Fitting a minibinder to an Rrf2 family regulator

A tyrosine on one of the target's helices sits in the middle of this binding site, offering a ring to lean against and a hydroxyl to hydrogen bond with. The target is an Rrf2 family transcriptional regulator from Eubacteriales, and its intended partner is a 68-residue minibinder.

Target sequence: MEYAITILDGLYHNGSMSAKELSEMKNIPSPFIYRILKRLEEGGILSIKRGPKGGYSLCRNCDELTLCDIIDVFDNTFLVIECMKKEYECSRNHKSDCCMHGEFGRIQNVLRTEFKKKSLTSLFE

Starting binder: SNARAFLERAIDYAVSQGDEDWIHQIALYGLDDALAVSPERRARVKSILRELLRERGLDDALAFVNHQ

In silico complex, binder last:
């Protein structure tokens, strides 16, 4: 997640860049950067241009993106307990007074609300 | 094998286009697709990639695959 934001900051300020250029500029280890770029590209945040003049570039407007959008690309950020997962098979025997599900659900909603407050443009400028 | 022939053609095409990022992507996507089948298939694809990259002197991509 932190590396993803650093990559997007680099692309916002510099335009199209190769993974090698981003790795060197942002001090991101080579084993990590291609996987992060793959996730961001699959999430529709980046596009890649093939060839010698190619590279990664933003394909969404940072005015329209928030940290919450980036968290969602990585699927599992800020799940406090497993019963917050959409795919979790919760027992039908869960009582309406499950204190863990209720309170951690509240906390997760607070965190997601905070992550939606600023655009990525506001963060990078 | 069919996997080796496919990966070899893909790597050689990316090399012909001068696209070093594409070589890394072929490797990463190949490993991820193989893992979706089984850990044993991932290990086999990793071995194939290491061989193909070593034969071609693609040292950066080989180092990347070694760390995967």
């Amino acid at each position: 997640m932190e590396y993803a934001i650093t990559i997007l900051d680099g692309l916002y300020h510099n335009g199209s860049m190769s993974a090698k250029e981003l790795s060197e500029m942002k001090n991101i280890p080579s084993p990590f950067i291609y996987r992060i770029l793959k996730r961001l590209e699959e999430g529709g945040i980046l596009s890649i241009k093939r060839g010698p003049k190619g590279g990664y570039s933003l394909c969404r407007n940072c005015d329209e993106l928030t940290l919450c959008d980036i968290i969602d690309v990585f699927d599992n950020t800020f799940l406090v307990i497993e019963c917050m997962k959409k795919e979790y098979e919760c027992s039908r025997n869960h009582k309406s007074d499950c204190c863990m599900h209720g309170e951690f659900g509240r906390i997760q909603n607070v965190l997601r609300t905070e992550f939606k407050k600023k655009s990525l443009t506001s963060l990078f400028e | 094998s069919n996997a080796r022939a496919f990966l070899e053609r893909a790597i050689d095409y990316a090399v012909s286009q001068g696209d070093e990022d594409w070589i890394h992507q072929i490797a990463l996507y190949g490993l991820d697709d193989a893992l979706a089948v089984s850990p044993e298939r991932r290990a086999r694809v990793k071995s194939i990639l290491r061989e193909l990259l070593r034969e071609r002197g693609l040292d950066d991509a080989l180092a990347f695959v070694n760390h995967q």

That tyrosine is the target's Tyr34. The binder's second helix lies across it, with a loop reaching the target's Gly51 and the fourth helix meeting the target's Pro31. All structures and binding outcomes here are computational estimates, and none has been measured. Each design makes swaps in the current lead, initially the starting binder, and is compared with it.

Q: Is binding to the target enhanced by D21G+F64Y?

A: No, it is predicted to be greatly diminished. The binder's Asp21 hydrogen bonds to the target's Tyr34 and Ala19 backbone, while its Phe64 rests against the target's Pro31 and Tyr34. Glycine removes the bonding side chain and tyrosine adds a hydroxyl to the ring. The variant has no reliable placement on the target, and either swap could be responsible.

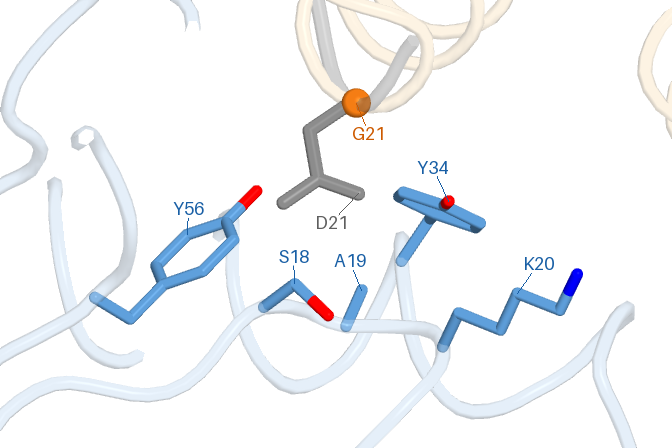
D21G laid onto the earlier pose, with the old side chain in gray, the new residue in orange and target residues including Ala19 and Tyr34 in blue. Only one of the repeated predictions is pictured each time, with dashes for its possible hydrogen bonds; the text goes by what most predictions agree on, which may be fewer bonds.

Q: How does binding shift, if at all, with D19E+V37I?

A: It shifts sharply downward in the prediction. The binder's loop residue Asp19 hydrogen bonds to the backbone of the target's Gly51, while Val37, on binder helix 2, has no lasting contact. Each swap adds just one carbon, yet no dependable complex emerges. The contacts don't explain why.

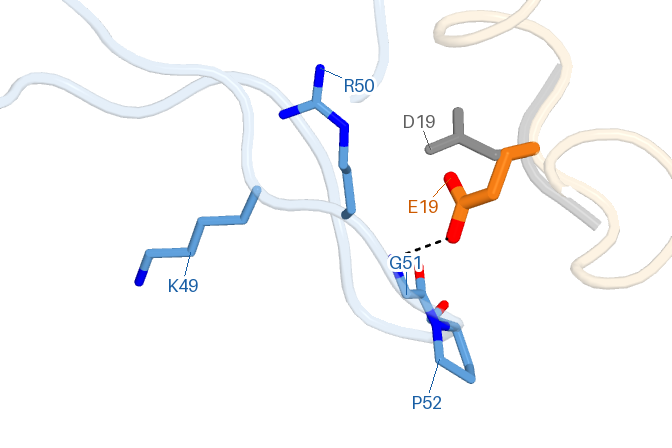
D19E beside the target's Lys49, Arg50, Gly51 and Pro52.

Q: Gain, loss or no change from V15A+Y29R?

A: A predicted gain, making this the current lead. Binder position 15, on helix 1, has no steady contact before or after. On helix 2, Tyr29 lies against the target's Lys38, which the new arginine only grazes, and the binder's Gln25 loses a hydrogen bond to the target's Arg50. Arginine may suit the target's nearby acidic Glu41, but the contacts don't account for the gain.

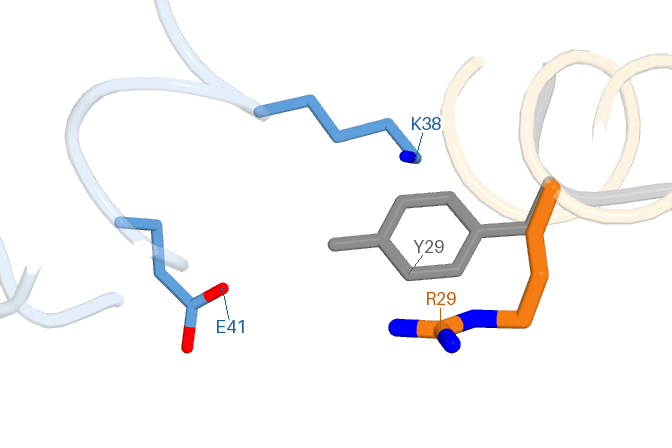
Y29R with the target's Lys38 and Glu41.

Q: Is binding diminished in the Q17L+F64W variant?

A: No, it is computed to be about the same, so the lead stays. Either residue at binder position 17 only brushes the target's Gly51 and Pro52. Tryptophan at 64 keeps contact with the target's Tyr34 and trades packing against Pro31 for a hydrogen bond to the Ser30 backbone, suggesting room for a larger aromatic.

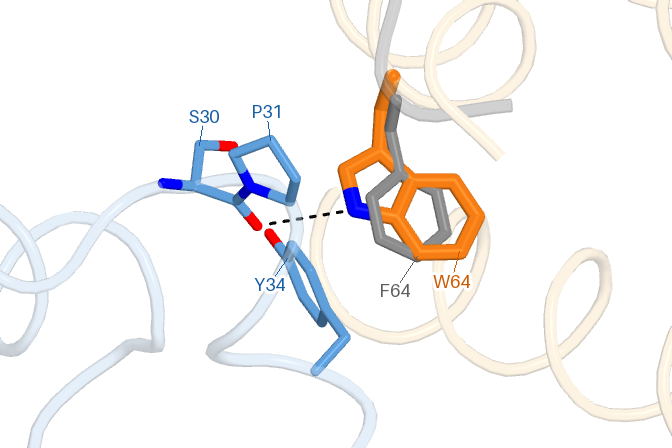
F64W with the target's Ser30, Pro31 and Tyr34.

Q: Is D21I+L28E likely to hurt the interaction?

A: Yes, it is expected to hurt badly, leaving no trustworthy bound structure. Isoleucine cannot make the side-chain hydrogen bonds of the binder's Asp21. Further along helix 2, Leu28 nestles against the target's Tyr34, Arg35 and Lys38. Glutamate might seem a match for those basic residues, but this spot probably presents their greasy stems more than their charged tips.

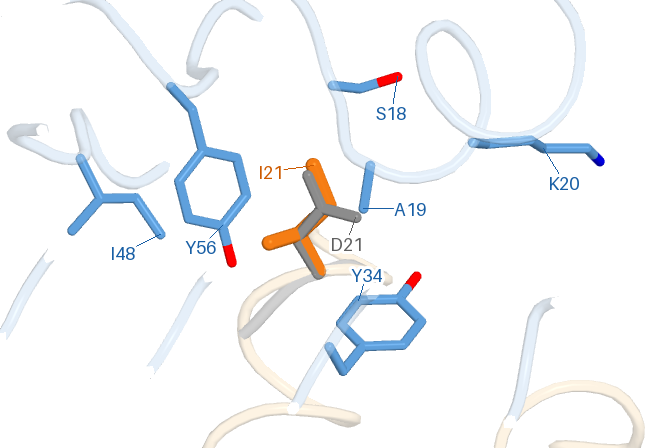
D21I overlaid on the earlier pose, near the target's Ala19, Tyr34 and Tyr56.

Q: Does D21G+L28Q enhance binding?

A: No, modelled binding is much diminished, with no clear docking position. The binder again gives up Asp21's hydrogen bonds, along with its fit against the target's Ala19, Tyr34 and Tyr56. Leu28's replacement is uncharged this time, though still polar. The two effects cannot be separated.

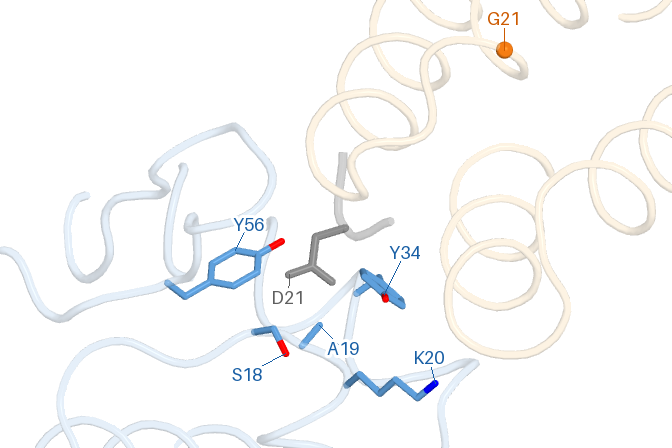
D21G set onto the earlier pose, among the target's Ala19, Tyr34 and Tyr56.

Q: Which way, if any, does binding shift with D19E+H67A?

A: It is predicted to shift upward, and this becomes the current lead. The binder's Glu19 keeps the backbone hydrogen bond to the target's Gly51 and reaches Arg50 for a salt bridge. Ala67, on binder helix 4, touches the target's Pro31 as histidine did, and the binder's Trp22 gains contact with the target's Ile48. Neither swap is isolated, but D19E's earlier failure now seems to reflect V37I or the surrounding sequence.

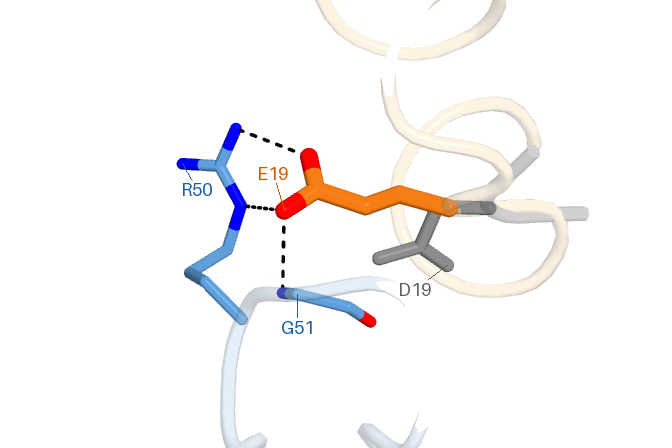
D19E with the target's Arg50 and Gly51.

Q: Gain, loss or no change from R29N+Q68M?

A: A large computed loss. In the current lead, the binder's Arg29 lies along the target's Lys38 and forms a salt bridge with Glu41, while the binder's terminal Gln68 hydrogen bonds to the target's Pro31 backbone. Asparagine is short and neutral, and methionine lacks glutamine's amide. Losing both polar links may be why no convincing complex forms.

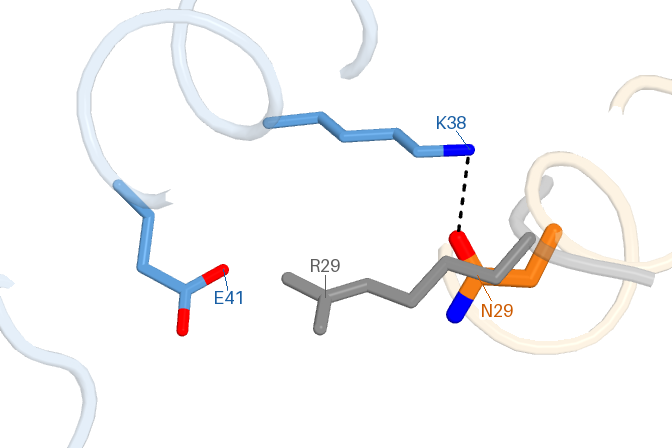
R29N with the target's Lys38 and Glu41.

Q: Is binding diminished by F6P+D33A?

A: No, it is predicted to be enhanced, and both swaps join the current lead. Neither binder position, 6 on helix 1 or 33 on helix 2, holds a target contact before or after, so contacts offer no explanation. An indirect effect on the binder's shape or charge is possible.

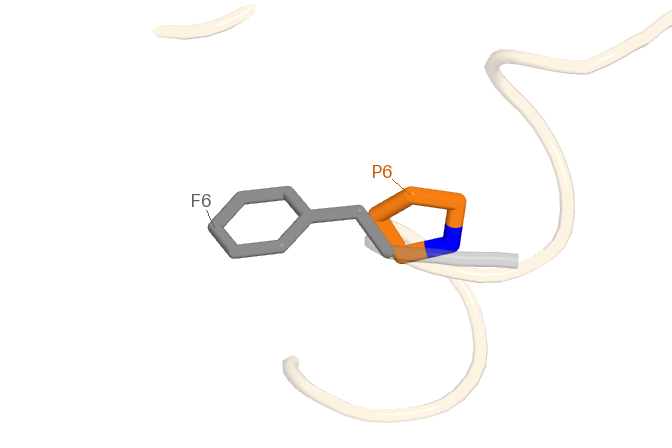
F6P, with no target residue close enough to draw.

Q: Could E19D+Q25M hurt the interaction?

A: Yes, the prediction is that it does. The binder's Gln25, on helix 2, hydrogen bonds to the target's Tyr56 and Tyr34 backbone, whereas methionine just leans on Tyr34 and Lys38. The shorter Asp19 loses the salt bridge to the target's Arg50. The binder's Asp21 and Trp22 also slip away from the target's Tyr56 and Ile48, respectively. The new packing apparently fails to cover these losses.

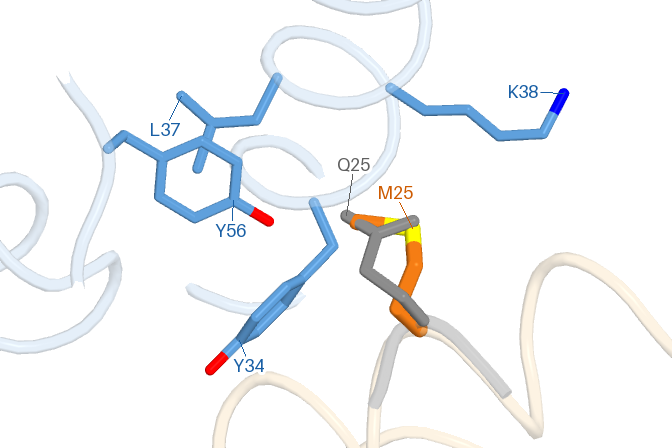
Q25M with the target's Tyr34, Leu37, Lys38 and Tyr56.

Q: Is binding enhanced in the H24Y+Q25R variant?

A: No, it is computed to fall steeply, and the binder cannot be placed with confidence. Its His24 sits against the target's Tyr34, next to the hydrogen bonds made by its Gln25. Both replacements are bigger and may crowd this area, and arginine brings positive charge near the target's Lys38.

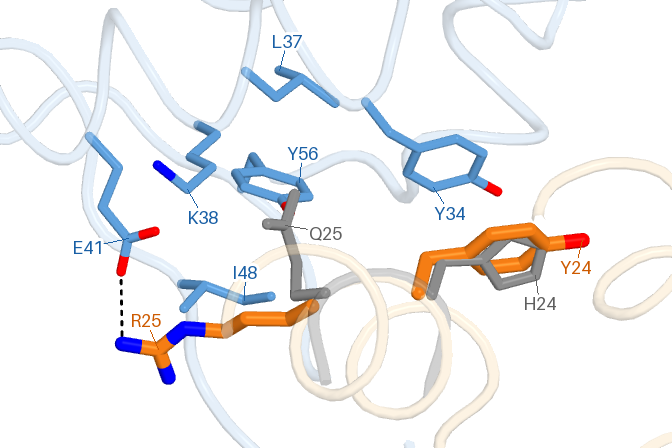
H24Y+Q25R with target residues including Tyr34, Lys38 and Tyr56.

Q: How, if at all, does E19Q+L28E shift binding?

A: Far downward, by prediction, with no settled binding arrangement. Glutamine at binder position 19 lacks the charge for a salt bridge with the target's Arg50, and glutamate replaces the leucine covering the target's Tyr34. Another failure involving L28E fits a nonpolar preference there, without proving it.

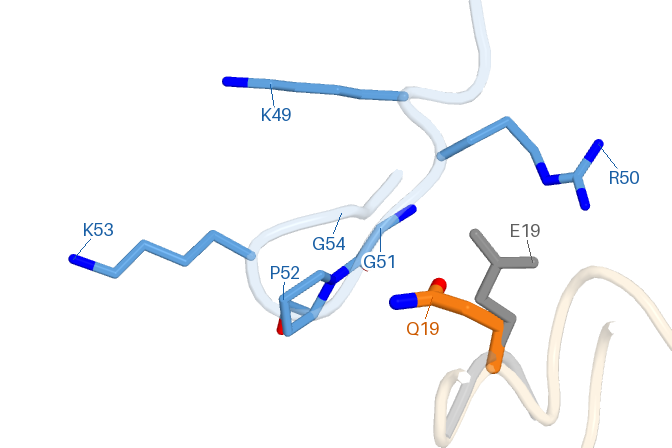
E19Q laid onto the earlier pose, beside the target's Lys49 through Gly54.

Q: Gain, loss or no change from E19D+A34G?

A: Essentially no predicted change, and the lead is kept. The binder's Asp19 holds the target's Gly51 but lets go of Arg50, while binder position 34 makes no regular contact either way. The binder's Gln17 picks up the target's Pro52, and its Asp21 loses packing against the target's Tyr34. The salt bridge thus looks dispensable, which casts suspicion on Q25M in the earlier E19D+Q25M design.

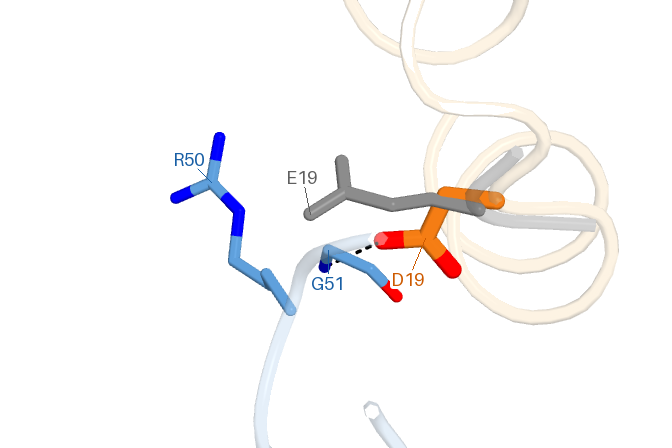
E19D with the target's Arg50 and Gly51.

Q: Does D21L+F64H diminish binding?

A: Yes, severely in the model, which finds no credible bound position. Leucine resembles the binder's Asp21 in shape but cannot replace its hydrogen bonds to the target's Ala19 and Tyr34. Histidine meanwhile puts a smaller, more polar ring where the binder's Phe64 covers the target's Pro31. Both could contribute.

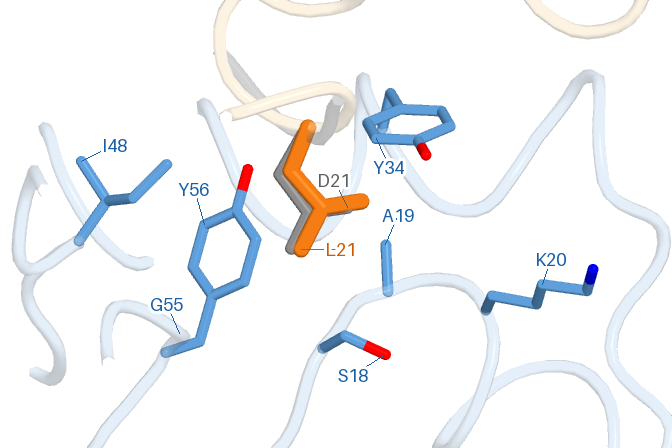
D21L overlaid on the earlier pose, near the target's Ser18, Ala19, Tyr34 and Tyr56.

Q: Is E19R+D21L likely to harm the interaction?

A: Yes, heavy damage is predicted, and the bound structure is uncertain. The binder again loses Asp21's hydrogen bonds, while its Arg19 would face the target's Arg50, plausibly turning attraction into repulsion.

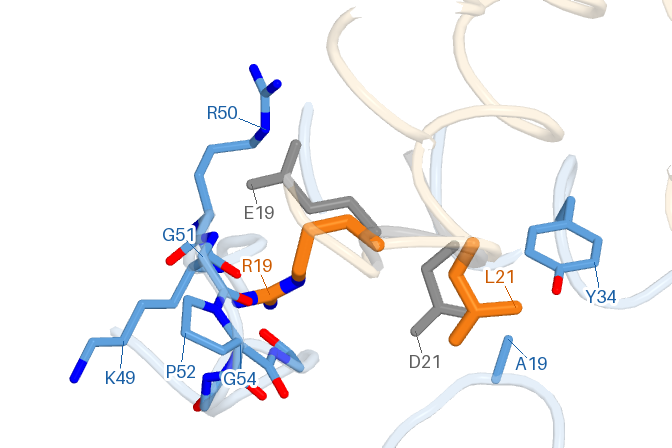
E19R+D21L set onto the earlier pose, with target residues including Ala19, Tyr34 and Arg50.

Q: Is binding enhanced by D21E+L28F?

A: No, it is expected to be far weaker, with no reliable fit. These swaps keep the chemistry of the binder's Asp21 and Leu28, acidic and nonpolar, but enlarge both. That suggests size matters at one or both of these spots around the target's Tyr34.

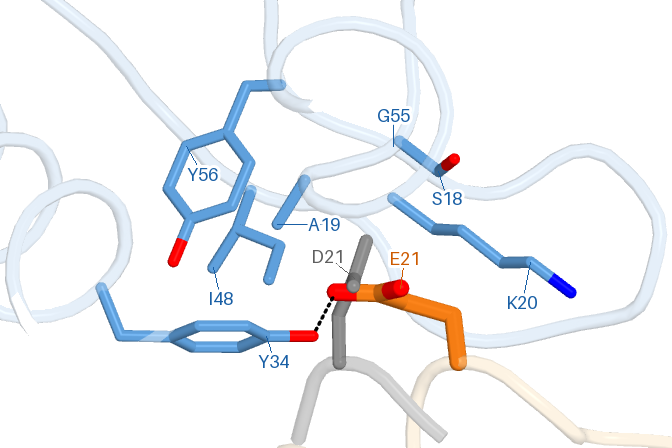
D21E with target residues including Ala19, Tyr34 and Tyr56.

Q: What shift in binding, if any, comes with F64V+Q68I?

A: A downward one in the prediction, so the lead stands. The binder's Val64 touches the target's Ser30 and Tyr34 but misses Pro31. Its Ile68 merely skims that proline, losing glutamine's hydrogen bond, and its Asp21 loses packing against the target's Tyr34. A looser hold around the proline is a plausible cause.

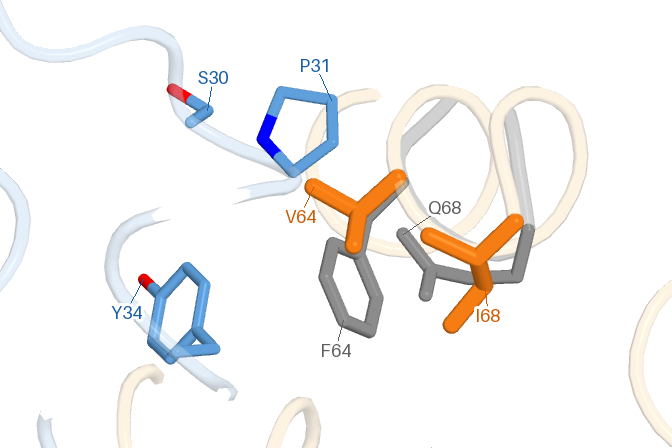
F64V+Q68I with the target's Ser30, Pro31 and Tyr34.

The best design overall carries F6P+V15A+D19E+Y29R+D33A+H67A. It is predicted to bind far better than the starting binder, with a confidently modelled interface.

Final binder: SNARAPLERAIDYAASQGEEDWIHQIALRGLDAALAVSPERRARVKSILRELLRERGLDDALAFVNAQ

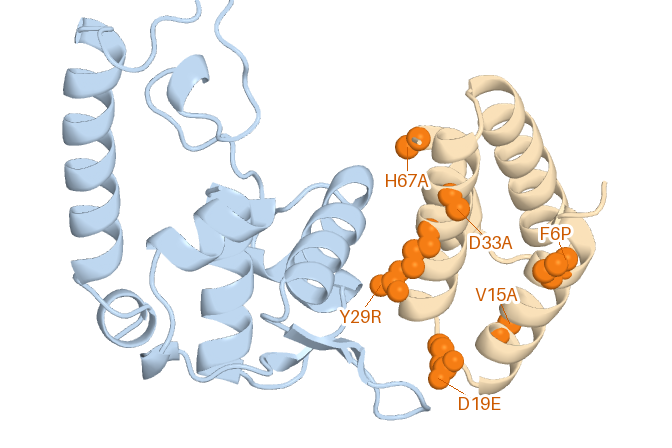
The whole final complex, with the target pale blue, the binder pale orange and side chains that differ from the start as orange spheres.

So what does this target want? The predictions favor a close fit around its Tyr34, supplied by binder helix 2: a short, hydrogen bonding Asp21, a compact ring at His24, an amide at Gln25 and a nonpolar Leu28. Every design that replaces Asp21 or Leu28 fares far worse, though swaps always come in pairs, so individual roles remain inferences.

Around that center, the favored design matches charges, with the binder's Arg29 meeting the target's Glu41 and the binder's Asp32, never varied, meeting the target's Arg35 and Lys38. Either acidic residue can serve at binder position 19 against the target's Gly51, while the binder's Trp22, also unvaried, covers the target's Ile48 and Arg50. Near the target's Pro31, the predictions favor a large aromatic at binder position 64, phenylalanine or tryptophan, and a hydrogen bond donor at 68, while alanine suffices at 67. They argue against greasy or missing side chains at 21, polar ones at 28, removing the charges at 19 and 29, and extra bulk on the helix 2 face that meets the target's Tyr34.